The target is a bacterial toxin of the RelE/ParE family, part of a type II toxin-antitoxin system. The site spans a helical face and the neighbouring N-terminal strand, with hydrophobic side chains lying among charged ones.

Target sequence: MKVEYHPAVEKELREIIKYYNGCAAGLGSDFLVEFEKQVASIISNPFLWVEIEKGVRRTLLRRFPYVIYFRIVNPGLLRITVVKHQRRHPRFGRR

Starting binder, a nanobody numbered sequentially along its chain: QVQLQESGGGLVQAGGSLRLSCTYSGQIEDYIILGWFRQAPGKERETVATIRRSGGSTQYADAVKGRFTISRDNAKDTVYLEMNSLKPEDTAVYYCASSILLFGESNFKNWGQGTQVTVSS

Computed backbone of the complex, before any changes:
Amino acid sequence: MKVEYHPAVEKELREIIKYYNGCAAGLGSDFLVEFEKQVASIISNPFLWVEIEKGVRRTLLRRFPYVIYFRIVNPGLLRITVVKHQRRHPRFGRR
Amino acid sequence: QVQLQESGGGLVQAGGSLRLSCTYSGQIEDYIILGWFRQAPGKERETVATIRRSGGSTQYADAVKGRFTISRDNAKDTVYLEMNSLKPEDTAVYYCASSILLFGESNFKNWGQGTQVTVSS
Repeated sequence: MKVEYHPAVEKELREIIKYYNGCAAGLGSDFLVEFEKQVASIISNPFLWVEIEKGVRRTLLRRFPYVIYFRIVNPGLLRITVVKHQRRHPRFGRR
Repeated sequence: QVQLQESGGGLVQAGGSLRLSCTYSGQIEDYIILGWFRQAPGKERETVATIRRSGGSTQYADAVKGRFTISRDNAKDTVYLEMNSLKPEDTAVYYCASSILLFGESNFKNWGQGTQVTVSS
């Protein structure tokens, strides 16, 4: 299964990593490791998470209060659309 | 922005070896991924190998496993591709590129100019 990211996700990740590195040394790297593990989990079985809107799915990170929004574009293509704090509204998931 | 410059390409006989180098500069974060890609004439560009700058985790295309080694020297902001047991089908322009996102060739947005590798039979 191929993975693509909405262009905004890179900027979102850089901001989150900067935020956590400001909280404690190495914490931004911990976030990135968990993000990558969760993306790998999505790749292994993207249907494990039910749709919250037509075509839109989401998953929570374990250690961090962040949500990954994604879509199954077709049987061979997964799109990561948003990474955001869980208390922000889900409209960004439509990307 | 990350700027990348490849070097070390050339002509070599089948069974031979080459070492490619890629120096990078600009806004270098510890967690960037550096990658080698190649494009043969008339073919789509393909991933050869990637390495995460922090921690050094690697991935390889099946076609090069056991023959090519990606490595890094963070003190010199340089990534290497050691190519052994070269075959004519390895003939291509080799590109160095960077991203912060794992899982997705299309997410590599900073590219070098490329270096030609030609393997004669």

All structures and outcomes here are computed predictions, and binding has not been measured. Each variant makes one or more swaps in the best binder so far, the incumbent, and is compared with it.

The first variant has aspartate in place of Tyr31, a CDR1 residue resting on target Ile17 and Leu32. The swap is predicted to be damaging. No reliable pose emerges, perhaps because a short, charged side chain covers this hydrophobic patch poorly.

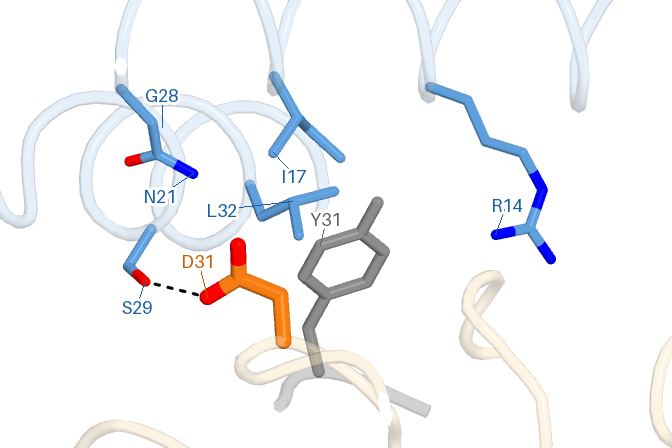
Aspartate (orange) in place of Tyr31 (gray), with target residues in blue, including Ile17 and Leu32. These views use one predicted model apiece and draw its polar contacts as dashes; the discussion ignores those that don't recur across predictions.

In CDR3, serine goes in place of Asn107, which lies against target Tyr5. This is predicted to be advantageous, and the variant becomes the incumbent. Serine makes no lasting contact with the target, so the contacts leave the gain unexplained.

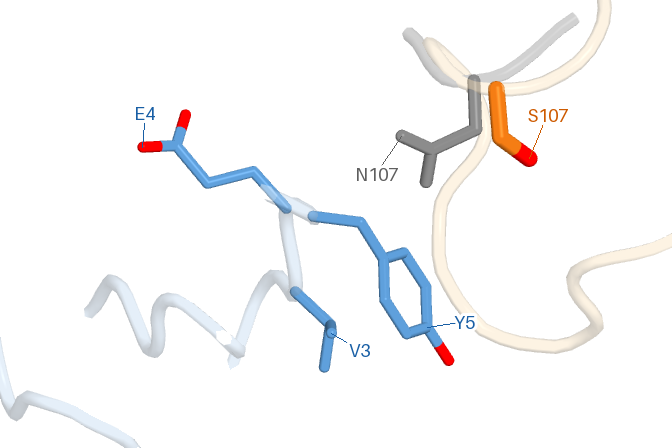
Serine in place of Asn107, near target Val3, Glu4 and Tyr5.

Valine in place of Ile100 shortens a CDR3 side chain that touches target Glu10, Leu13 and Arg14. The predicted effect is damaging. Valine keeps only Glu10, while binder Leu101 picks up Leu13, suggesting that the lost reach is not fully made up.

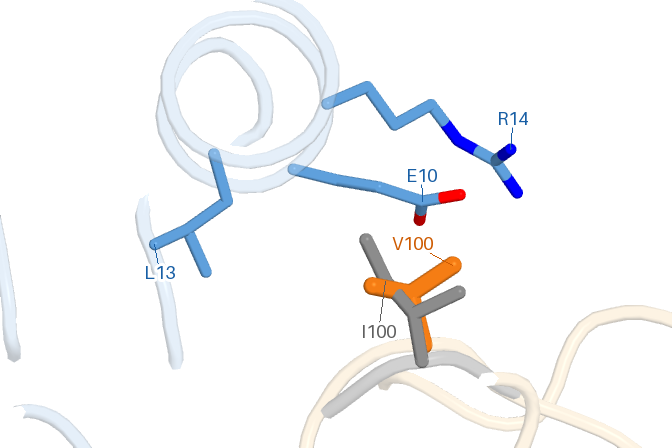
Valine in place of Ile100, with target Glu10, Leu13 and Arg14.

Next comes asparagine in place of Arg52, a CDR2 residue that leans on target Leu32 and forms a salt bridge with Glu36. It is predicted to be severely damaging. The binder cannot be placed with confidence; asparagine may be too small to engage these partners.

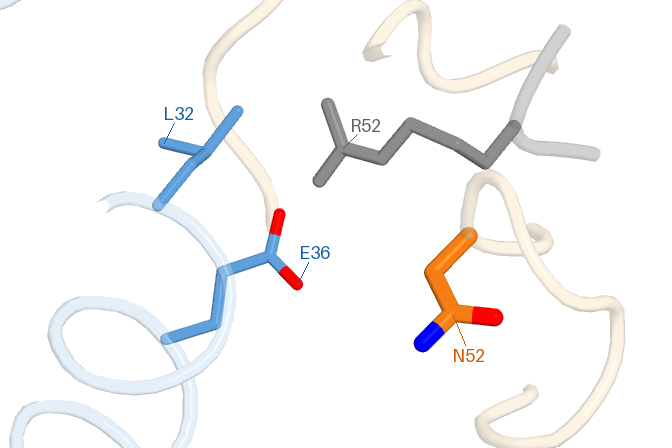
Asparagine in place of Arg52, with target Leu32 and Glu36.

Valine in place of Leu101 alters a CDR3 contact with target Tyr5 and Glu10, and is predicted to be damaging. Valine touches target Tyr5 and Phe35, binder Phe103 gains Tyr5, and binder Ser106 hydrogen-bonds to the backbone of target Val3. However, binder Arg52, Leu102 and Phe103 lose their packing against target Leu32, Glu36 and Ala40 respectively, which may outweigh those gains.

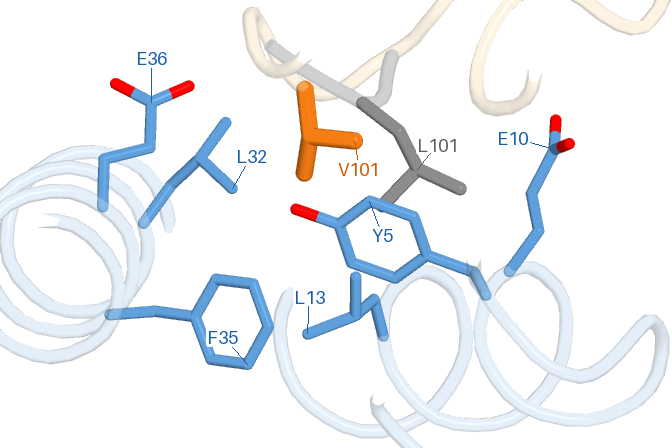
Valine in place of Leu101, with target Tyr5, Glu10 and Phe35.

Another variant puts tyrosine in place of Leu102, which sits against target Glu36. The prediction is that this is damaging. Tyrosine still meets Glu36, but binder Leu101 trades target Glu10 for Leu13, so the larger ring may disturb its neighbour.

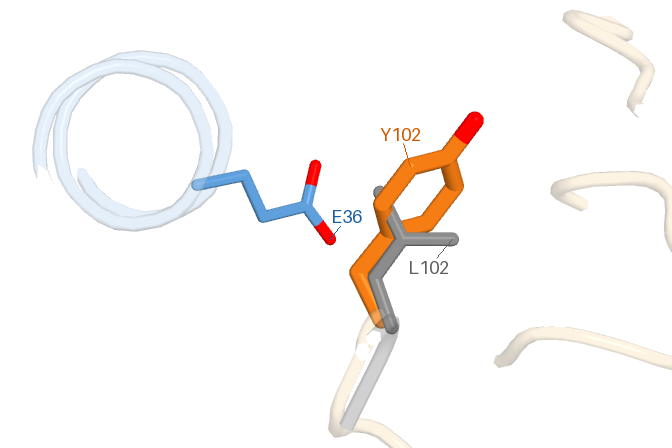
Tyrosine in place of Leu102, beside target Glu36.

Three swaps come together: leucine in place of Tyr31, phenylalanine in place of Ile100 and isoleucine in place of Leu102. On the target, the first of the old residues covers Ile17 and Leu32, the second Glu10, Leu13 and Arg14, and the third Glu36. The set is predicted to be highly damaging. Its pose is uncertain, hinting that hydrophobic character cannot substitute for shape.

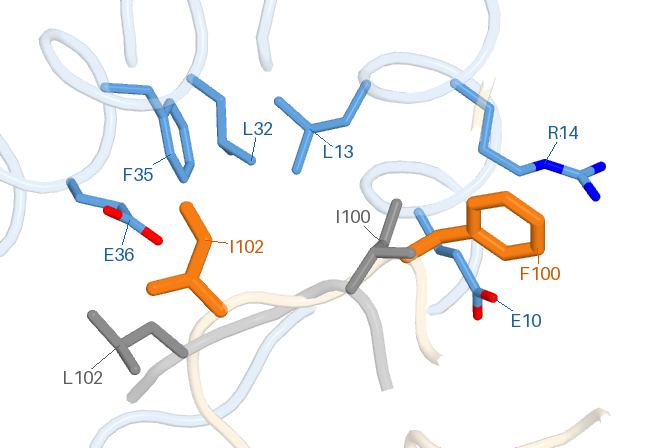
Phenylalanine in place of Ile100 and isoleucine in place of Leu102, with target Leu13, Arg14 and Glu36.

Histidine in place of Arg52 changes the residue spanning target Leu32 and Glu36. The swap is predicted to be advantageous and is carried forward. Histidine lies against Glu36 and hydrogen-bonds to it, so a compact polar ring may fit here better than a flexible salt bridge.

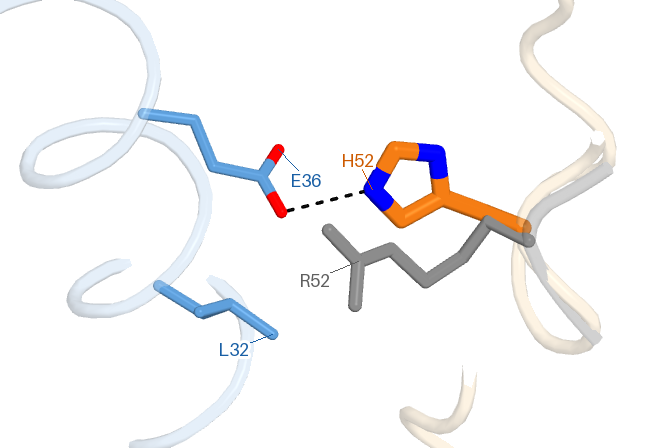
Histidine in place of Arg52, with target Leu32 and Glu36.

The following variant has tyrosine in place of His52, lysine in place of Ile100 and isoleucine in place of Phe103. His52 bonds to target Glu36, Ile100 touches target Glu10, Leu13 and Arg14, and Phe103 nestles among target Val3, Val39, Ala40 and Ile43. Together the swaps are predicted to be severely damaging. There is no dependable pose, and no single swap can be blamed.

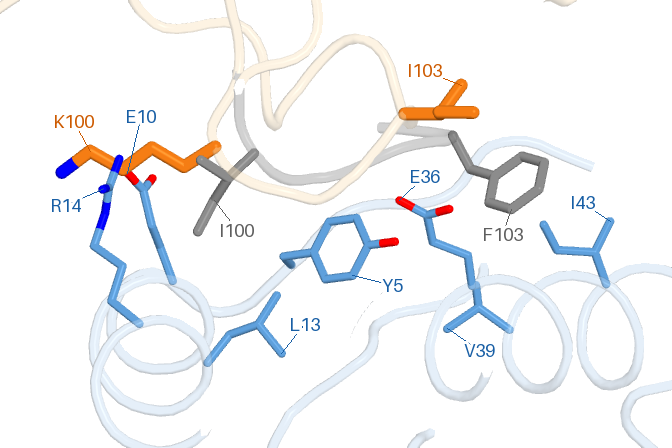
Isoleucine in place of Phe103 and lysine in place of Ile100, laid onto the earlier pose near target Arg14, Val39 and Ile43.

Proline in place of Ile100, the residue against target Glu10, Leu13 and Arg14, is predicted to be strongly damaging. The binder finds no convincing position, possibly because in this incumbent nothing compensates for the lost isoleucine packing.

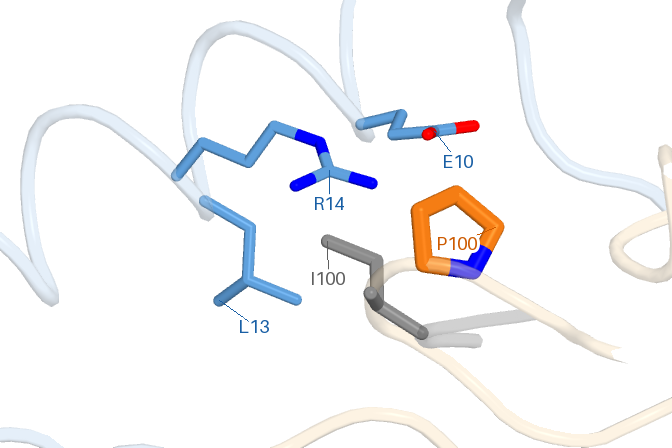
Proline in place of Ile100, laid onto the earlier pose beside target Glu10, Leu13 and Arg14.

Proline in place of Ile100 is then combined with tyrosine in place of Phe103 and asparagine in place of Ser107. Ile100 has the same partners as before, Phe103 occupies the target's hydrophobic patch around Val39 and Ile43, and Ser107 only grazes target Tyr5. The combination is predicted to be advantageous, and all three swaps enter the incumbent.

The pose shifts. Binder Pro100 and Asp30 make backbone hydrogen bonds with target Arg14, and binder Tyr31 adds packing against target Ser29 and a hydrogen bond to Asn21. Tyr103 retains only target Ile43, and Asn107 just brushes target Tyr5. Binder Leu101 leaves Tyr5, while binder Leu102 loses its backbone bond to Tyr5 and its contact with target Glu36. Since proline alone is predicted to be damaging, its effect appears to depend on one or both companion swaps, perhaps through the new pose.

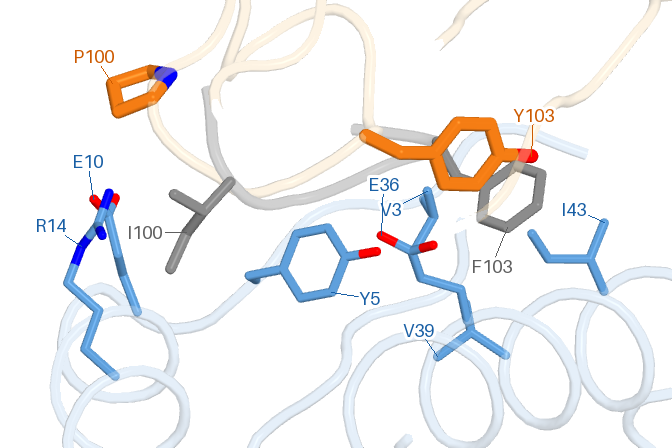
Tyrosine in place of Phe103 and proline in place of Ile100, with target Tyr5, Arg14 and Ile43.

Glycine in place of Tyr31 removes a side chain that now rests on target Ile17, Ser29 and Leu32 and bonds to Asn21. The predicted effect is severely damaging. No trustworthy pose remains, probably because glycine supplies neither the ring's surface nor its hydroxyl.

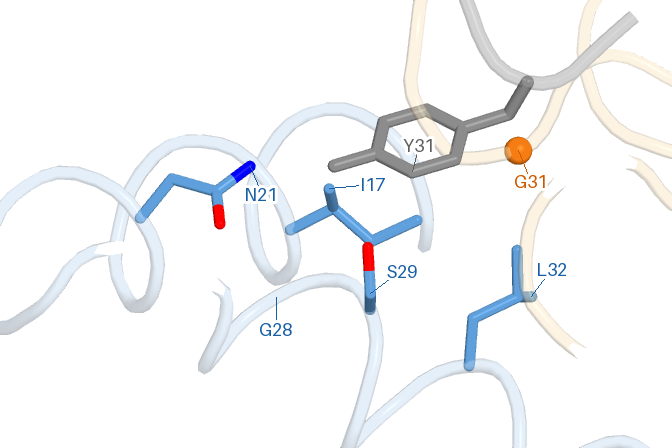
Glycine in place of Tyr31, with target Ile17, Asn21, Ser29 and Leu32.

Phenylalanine in place of Ser57 accompanies glutamine in place of Pro100 and lysine in place of Leu101. Ser57 hydrogen-bonds to target Glu36 and Pro100 to target Arg14, while Leu101 now sits among target Glu10, Leu13, Arg14 and Leu32. This variant is predicted to be highly damaging. Its placement is unresolved; burying a lysine or losing the serine hydroxyl could each contribute.

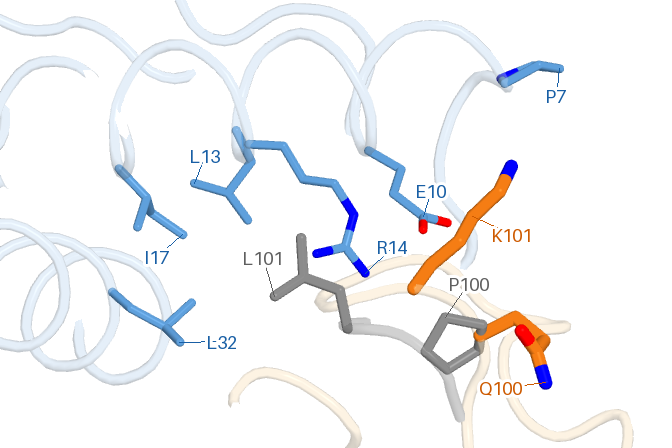
Lysine in place of Leu101 and glutamine in place of Pro100, laid onto the earlier pose near target Leu13, Arg14 and Leu32.

One variant joins methionine in place of Glu29, leucine in place of Tyr31 and isoleucine in place of Leu102. Glu29 forms a salt bridge with target Arg14, Tyr31 covers the patch around target Ile17, and Leu102 now touches target Tyr5 and Glu10. The result is predicted to be strongly damaging. No clear pose forms, possibly reflecting lost polar contacts, though the swaps cannot be separated.

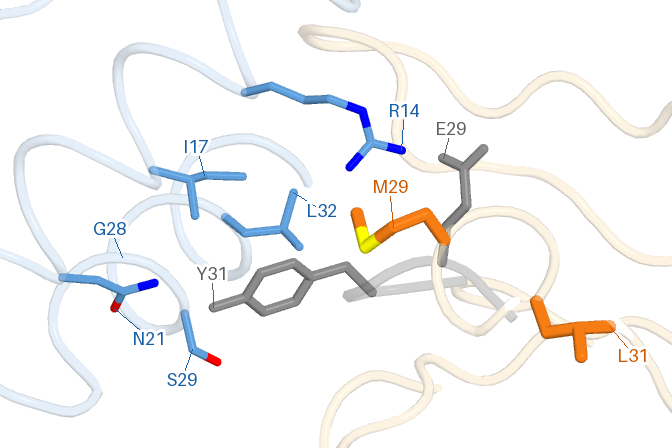
Methionine in place of Glu29 and leucine in place of Tyr31, laid onto the earlier pose near target Arg14, Ile17 and Asn21.

Serine in place of Gly55 comes with isoleucine in place of Pro100 and proline in place of Leu101. Gly55 skims target Ser29, Pro100 bonds to target Arg14, and Leu101 fills the space by target Leu13 and Leu32. These swaps are predicted to be severely damaging. The pose is unreliable, and a reshaped CDR3 lacking its leucine is one plausible cause.

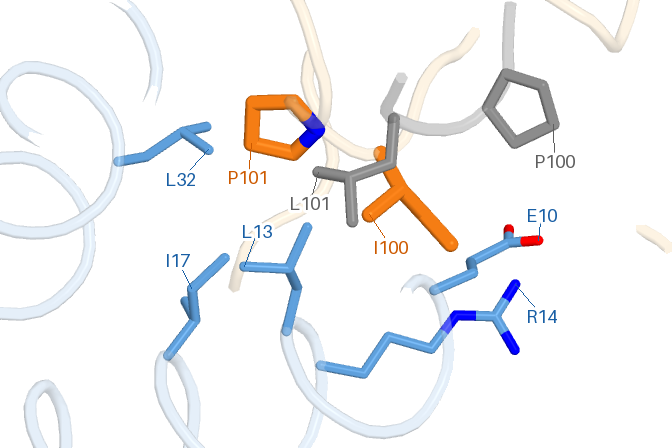
Proline in place of Leu101 and isoleucine in place of Pro100, with target Leu13, Arg14 and Leu32.

In CDR2, tyrosine goes in place of Gly56, which makes a backbone hydrogen bond with target Ser29. The swap is predicted to be highly damaging. The binder has no settled position, perhaps because the loop passes too close to the helix to admit a ring.

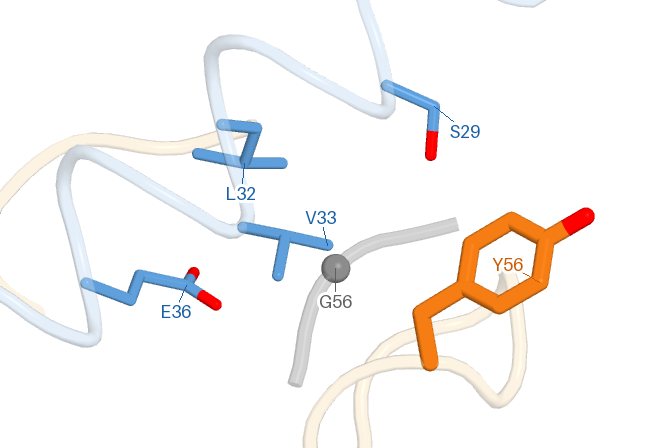
Tyrosine in place of Gly56, laid onto the earlier pose near target Ser29, Leu32, Val33 and Glu36.

Lysine in place of Leu102, methionine in place of Tyr103 and valine in place of Gly104 rewrite a stretch of CDR3. Leu102 meets target Tyr5 and Glu10, Tyr103 meets target Ile43, and Gly104 lightly touches target Val3 and Tyr5. In prediction the trio is strongly damaging. No credible pose results; added charge or crowding beside the strand might be responsible.

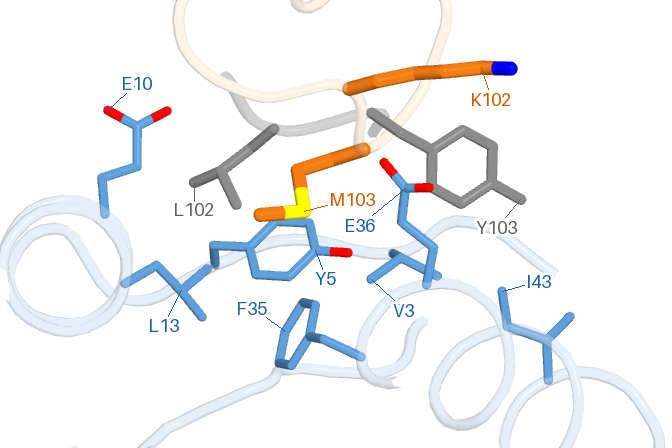
Methionine in place of Tyr103 and lysine in place of Leu102, with target Tyr5, Glu10 and Ile43.

The best design overall has histidine in place of Arg52, proline in place of Ile100 and tyrosine in place of Phe103, with position 107 back at its original asparagine. It is predicted to be far better than the start, and its interface is modelled with confidence.

Final sequence: QVQLQESGGGLVQAGGSLRLSCTYSGQIEDYIILGWFRQAPGKERETVATIHRSGGSTQYADAVKGRFTISRDNAKDTVYLEMNSLKPEDTAVYYCASSPLLYGESNFKNWGQGTQVTVSS

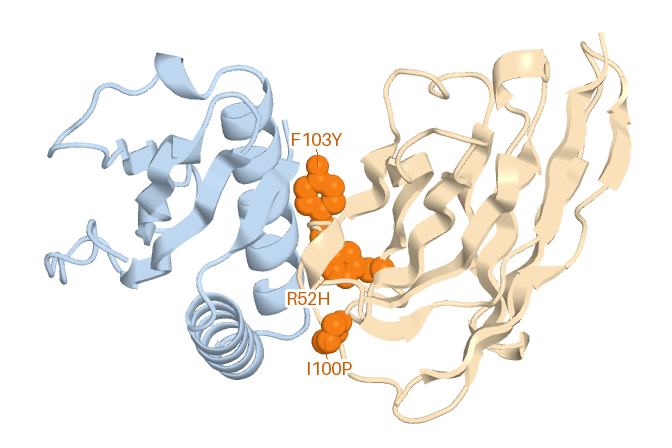
The final complex, with the target pale blue, the binder pale orange and side chains that differ from the start as orange spheres.

The predictions favor a binder that engages this target with all three loops. They favor tyrosine at 31, with its ring on target Ile17 and Leu32 and a hydrogen bond to Asn21, and histidine at 52 over arginine or asparagine as a partner for target Glu36. Leucines at 101 and 102 cover the surface around target Leu13 and Tyr5, and glycine at 56 appears to allow a close approach to target Ser29. Proline at 100 is favored only in the company of binder Tyr103 and Asn107. Binder Glu29, Ser57 and framework Glu44 add polar contacts with target Arg14, Glu36 and Lys2 respectively, though none is tested alone. The predictions argue against small side chains at 31, valine at 101, tyrosine at 56 or 102, and judging a CDR3 swap apart from the rest of its loop.